Q: How does a binder grip a surface where small, water-repelling alanines lie among charged side chains? That is the problem at this site on a SnoaL-like domain-containing protein from Paenibacillus.

The target: MIHVVSEKIAALAAAYNAVWNEPDAGLRRKAIEDLWTEAAIHCTDTREEKGHDAIEARIVEAFDKFVDKGSYTFEPLNNVSHHHGVIRLGWVMVPSGGGKTLGAGTVFILLSEDGRIARDYQFTDEV

The starting minibinder, 83 residues: MESVLAAAAALLIRLLRRGYISRYMAYWLYYHAIGRFMRYLRRLYKESGDEVVKRALDRYRRLRRRVRRELRRMDERERRRRD

Backbone model:
Amino acid sequence: MIHVVSEKIAALAAAYNAVWNEPDAGLRRKAIEDLWTEAAIHCTDTREEKGHDAIEARIVEAFDKFVDKGSYTFEPLNNVSHHHGVIRLGWVMVPSGGGKTLGAGTVFILLSEDGRIARDYQFTDEV
Amino acid sequence: MESVLAAAAALLIRLLRRGYISRYMAYWLYYHAIGRFMRYLRRLYKESGDEVVKRALDRYRRLRRRVRRELRRMDERERRRRD
């Protein structure tokens, strides 16, 4: 019983994390459309991005800066939790060749009734 | 190591059978699971120089390309249905 619910949430969390590491523009866009609602809002401490086009632009910006040019990957922590339609997921930014983590954060994902992301809030944590 | 990928595949198959994820999503998540494993193998090869690890890395690189090719085929089929 609990494994069914947690496996479904785990898959969504894994997909969320994977989109930030996806180099193929077509695959990335399809993932965005599958994961976020059309009216979804992606937030950081300084940004509010509304809708698939804006969310895509933010993800591309982060990918280009950190994954492509920076040679990092965004790796999920094993700390996914979920209650009342909210998922909490930790992440770390790790050099692709290994070594010390550079950054870390926590994202809160608010789900719509159809199971897609209605809003997500990224927070940067101290490393 | 390879058991971690087998466990990921088993999870994805269970989710697919229960209708919790699409076939496309299952392949896409597997593609990224292989990518994470390959990053681990690259670190291991860098540290050890072990040619067994390098051959495994080459094998998974080929597998990942096959999975990506299938993702593209599924995407093309979906676009044709919408036309």

A: Every structure and outcome here is a model's prediction, not a measurement. Initially, the binder's second helix lays W28 and L29 over the patch around target A15, while arginines from all three helices pair with acidic target residues. Each candidate makes replacements in the best binder so far, the parent.

Q: Compared with the parent, does H32→F improve predicted binding?

A: No, it declines sharply. In the second helix, H32 rests against target A18 and hydrogen-bonds to target E22. With phenylalanine, the binder cannot be placed reliably. The new ring cannot make that hydrogen bond, a plausible cause. H32 stays.

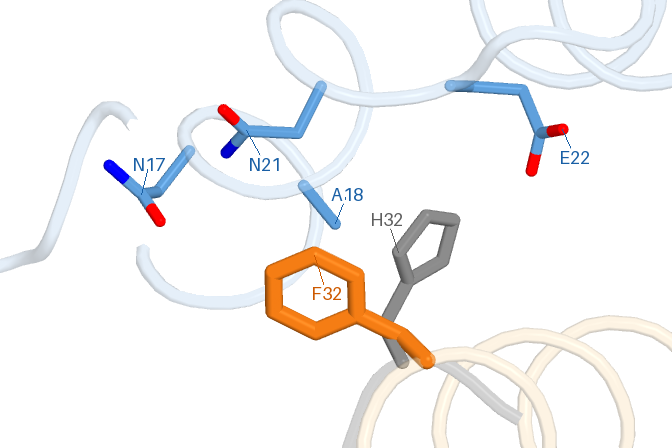
H32→F beside target N17, A18, N21 and E22, with the old side chain gray, the new one orange and target residues blue. These views use one predicted model apiece and draw its polar contacts as dashes; some don't hold up in repeat predictions, and the text doesn't count them.

Q: Should I expect Y31→W to boost binding?

A: Yes, a boost is predicted, and this becomes the parent. The second-helix tyrosine only grazes target E22, whereas tryptophan lies against target P23, probably because its broader ring suits proline's nonpolar face. Binder H32 also gains target N21, and binder R68 gains target L27 and a salt bridge to target E22.

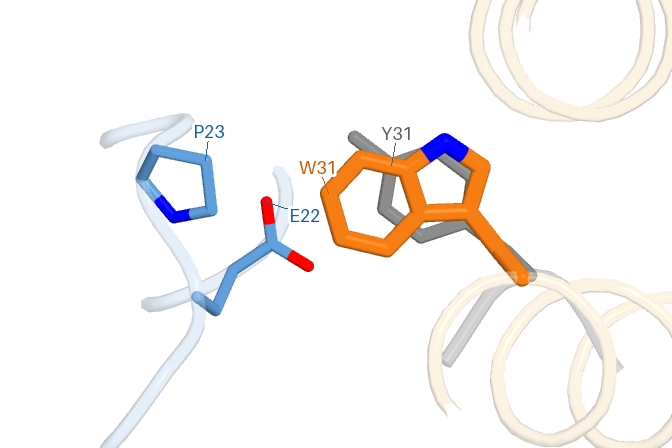
Y31→W with target E22 and P23.

Q: Imagine the parent with only Y20→I/R68→M/R79→E changed. How does its affinity compare?

A: Much lower, as modelled, so the parent stands. Loop residue Y20 normally touches target K8, and third-helix R68 pairs with target E22, while R79 has no lasting partner. No trustworthy complex emerges for the candidate. Losing the charge pair may matter, but the replacements cannot be separated.

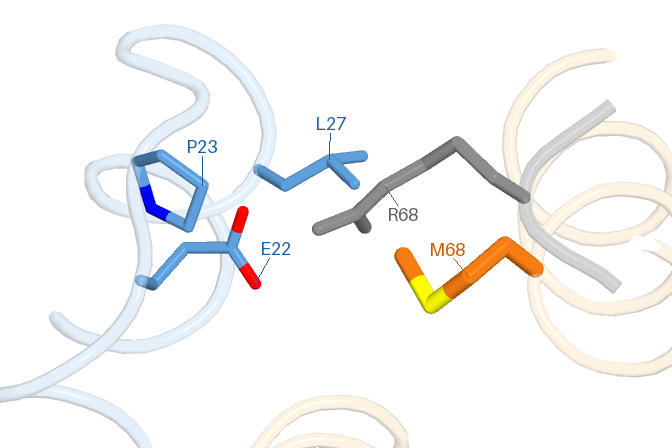
R68→M overlaid on the parent's pose, near target E22, P23 and L27.

Q: Does L71→K bring about stronger predicted binding?

A: No, it weakens, and leucine stays. Either side chain at this third-helix position just brushes target L27. Elsewhere, binder Y24 loses target L27 and binder Y20 gains target E7. A charge may be unwelcome beside the target's leucine, though the direct contacts do not explain the decline.

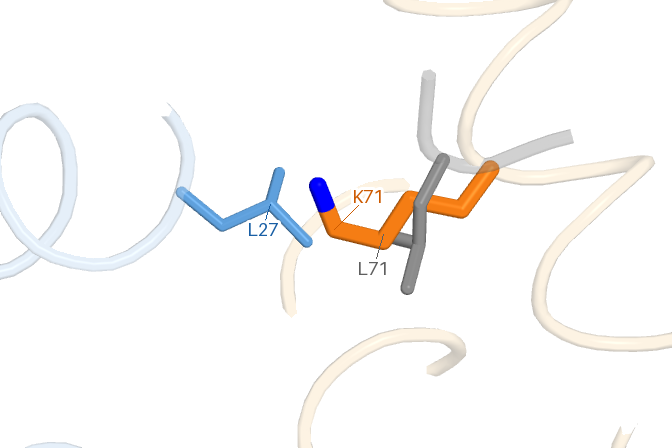
L71→K next to target L27.

Q: Tell me plainly whether R36→G helps or harms.

A: It harms predicted binding badly and is dropped. From the second helix, R36 forms a salt bridge with target E75, which glycine has no side chain to reach. Glycine's flexibility may also unsettle the helix.

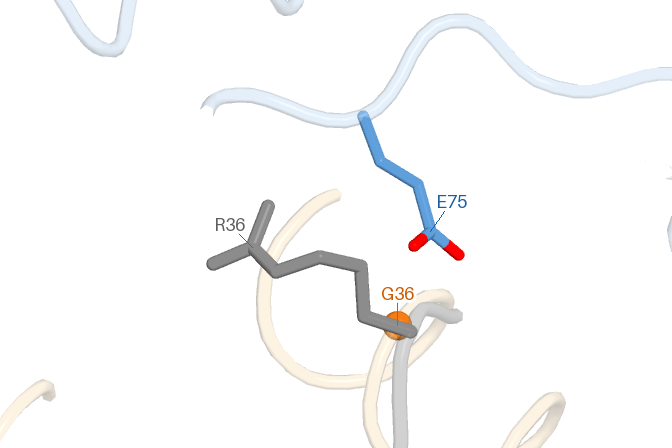
R36→G with target E75.

Q: Which is expected to bind more tightly, R68→E or the parent?

A: The parent, which is retained. Its arginine pairs with target E22 and leans on target L27, while glutamate keeps neither contact. Reversing the charge probably turns attraction into repulsion.

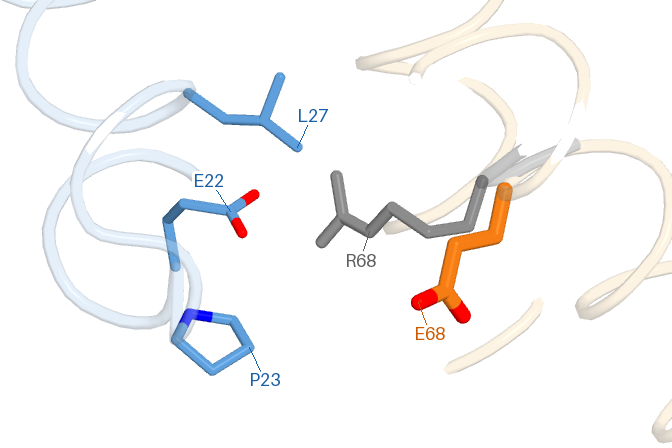
R68→E near target E22, P23 and L27.

Q: Is computed binding improved by R82→N?

A: No, it is on a par, so R82 remains. Near the end of the third helix, this arginine sits close to the similarly positive target K30. Asparagine removes that possible repulsion but finds no stable contact.

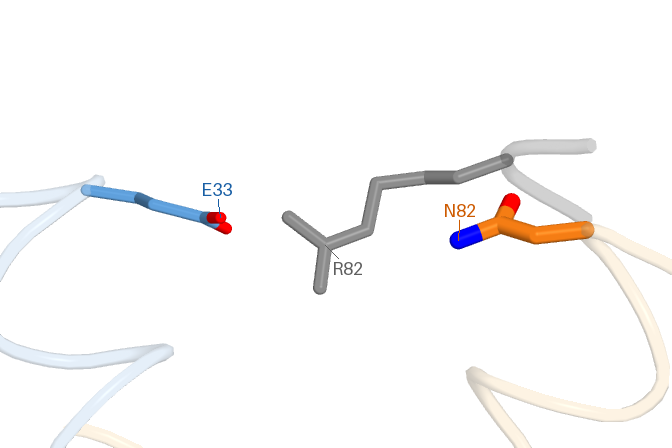
R82→N with target E33.

Q: Should I expect a boost from R82→K?

A: No, expect no change, and the parent stays. Lysine keeps the charge without engaging the target. Together with asparagine, it suggests that this position contributes little.

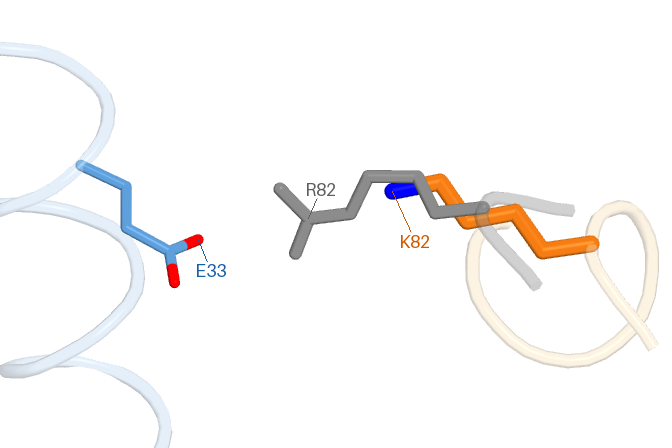
R82→K with target E33.

Q: Suppose the only difference is D75→L. Where does affinity land?

A: Higher, by prediction, making this the new parent. In the third helix, aspartate touches only target L27, while leucine spans target G26, L27 and K30. A nonpolar side chain likely fits better against the target's leucine and the hydrocarbon stem of its lysine. Binder L71 now settles against target L27 too.

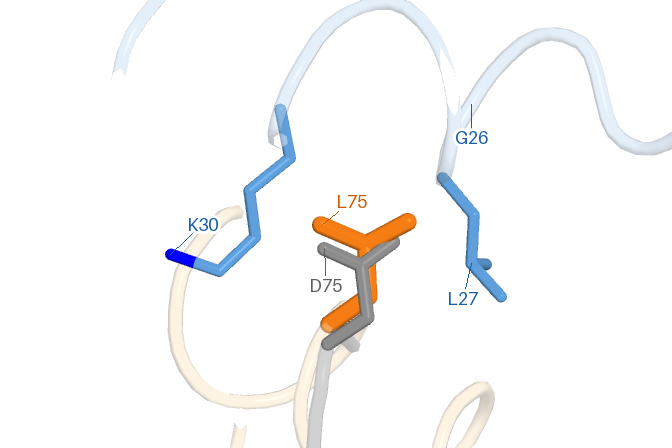
D75→L beside target G26, L27 and K30.

Q: Does A6→I give stronger binding?

A: No, modelled binding matches the parent's, and alanine is kept. Neither residue at this first-helix position holds a target contact, so the added bulk apparently has nothing to grip.

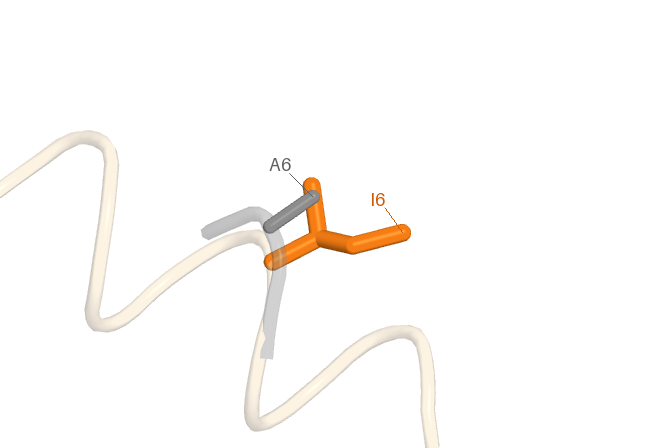
A6→I, with no target residue near enough to draw.

Q: Does Y24→F/W28→F/L29→I help or harm?

A: It helps predicted binding, and all three second-helix replacements carry forward. Y24 touches target K30, and F24 adds target L27 and A31. F28 keeps target A18, V19 and A31, losing tryptophan's contact with A15 and its hydrogen bond to E22, though it still touches that glutamate. Position 29 shifts from target A14 and A15 to A11 and A15.

Binder M25 also gains target D34 and L35, and binder L15 gains target K8. Trimmer rings may let the helix sit closer to the alanine-rich surface, but no single replacement can take the credit.

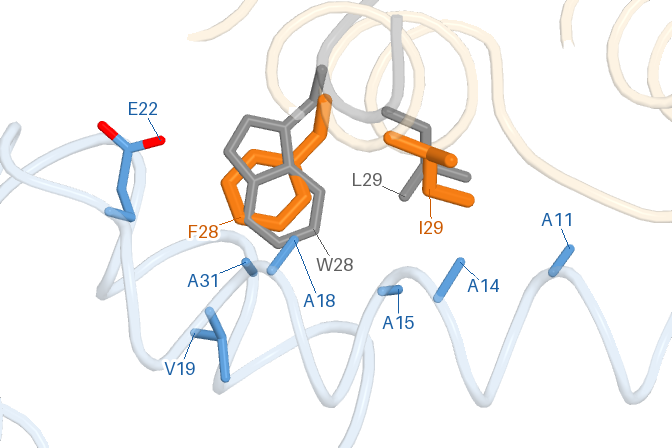
W28→F/L29→I among target A11, A14, A15, A18, V19, E22 and A31.

Q: Between L15→I/I21→F/E78→Y and the parent, which binds more tightly?

A: The parent, by a wide predicted margin, so it stays. Its first-helix L15 meets target E7 and K8, its third-helix E78 pairs with target K30, and its loop residue I21 has no steady partner. The candidate has no dependable bound arrangement. Altered packing or the missing salt bridge could be responsible.

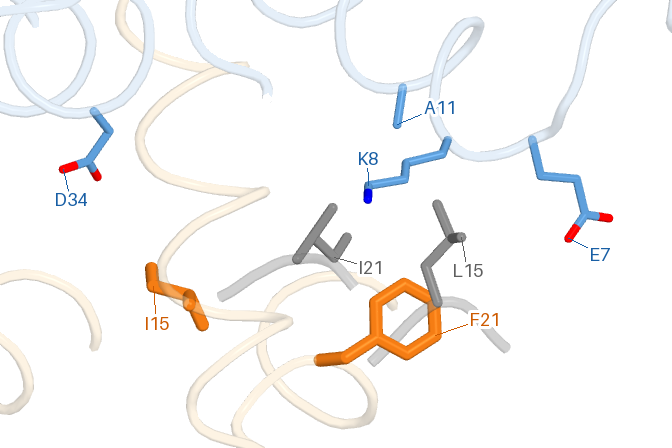
L15→I/I21→F overlaid on the parent's pose, near target E7, K8, A11 and D34.

Q: Does S22→T/F24→H/L75→G improve on the parent?

A: No, computed binding declines, and the candidate is set aside. H24 keeps target K30 but loses L27 and A31, and G75 gives up all of leucine's contacts. Binder R72 also loses its salt bridge to target D24, while loop position 22 stays unengaged. Thinner nonpolar cover around target L27 is a reasonable explanation, without singling out one replacement.

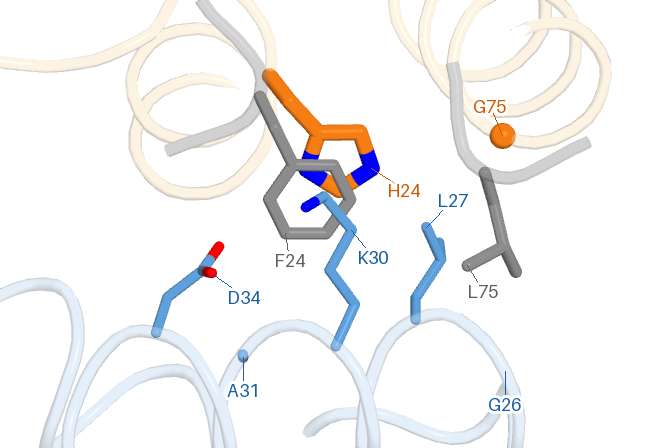
F24→H/L75→G with target G26, L27, K30, A31 and D34.

Q: Is R14→K likely to boost binding?

A: No change is expected, so R14 stays. Lysine preserves this first-helix salt bridge to target E7 and also rests against that residue, suggesting that either positive side chain serves.

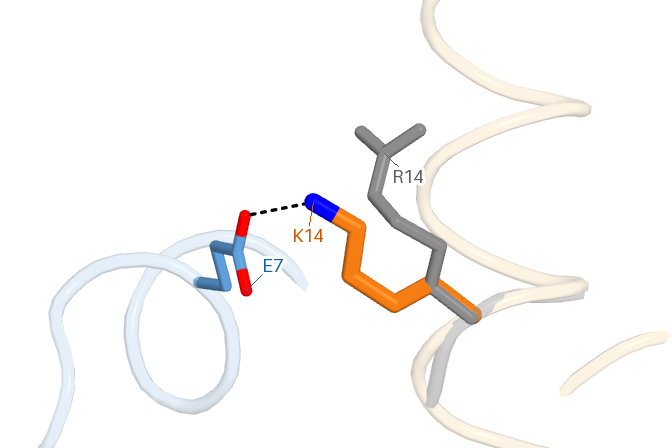
R14→K beside target E7.

Q: Picture the parent with S22→G alone. How does affinity compare?

A: It is predicted to be roughly unchanged, and serine remains. Neither loop residue holds on to the target. Binder M25 loses target L35, apparently at little cost.

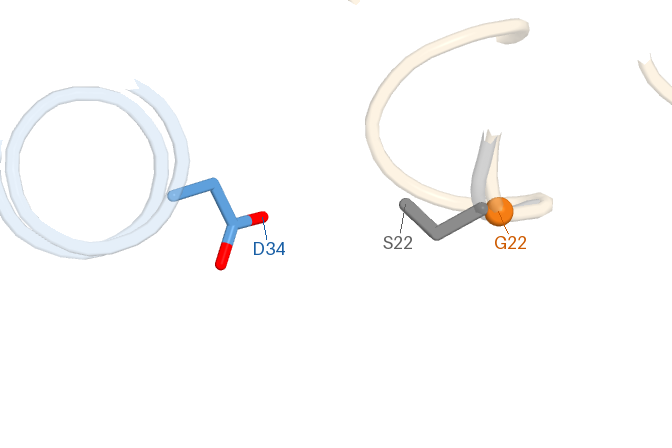
S22→G near target D34.

Q: Does stronger binding result from L11→Q/L15→F/E78→F?

A: No, modelled binding weakens, leaving the parent in place. In the first helix, Q11 loses leucine's contact with target E7, and F15 keeps target E7 but trades K8 for A11. F78 still touches target K30 but cannot form the salt bridge. Binder Y20 gains target E7 and binder I29 gains target A14, seemingly too little to compensate. Each replacement's share is unresolved.

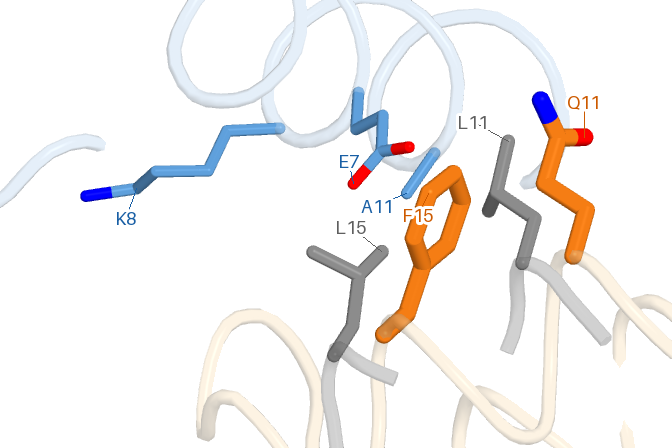
L11→Q/L15→F with target E7, K8 and A11.

Q: Which design comes out best overall?

A: The one carrying Y24→F/W28→F/L29→I/Y31→W/D75→L. It is predicted to bind far better than the start, with a confidently modelled interface.

Its sequence: MESVLAAAAALLIRLLRRGYISRFMAYFIYWHAIGRFMRYLRRLYKESGDEVVKRALDRYRRLRRRVRRELRRMLERERRRRD

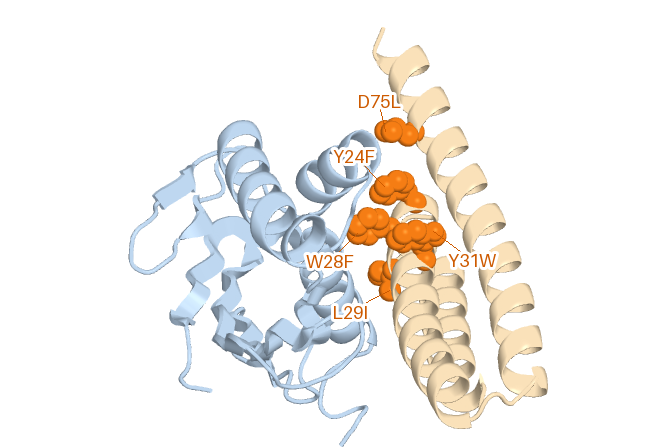
The final complex, with the target pale blue, the binder pale orange and side chains that differ from the start as orange spheres.

Q: What does this target want from a binder?

A: The predictions favor nonpolar packing bordered by matched polar groups. On the binder, that means a broad ring at 31 against target P23, leucine at 75 beside target L27, and F24, F28 and I29 as a set over the alanine-rich surface. Around these, they favor H32 hydrogen-bonding to target E22, R68 pairing with that same glutamate, and R36 pairing with target E75. Either arginine or lysine suits position 14. Keeping binder L11, L15 and E78 looks prudent, though that rests on combined replacements.

They argue against phenylalanine at 32, glycine at 36, glutamate at 68 and lysine at 71. The replacements at binder positions 6 and 82, and glycine at 22, offer no predicted gain.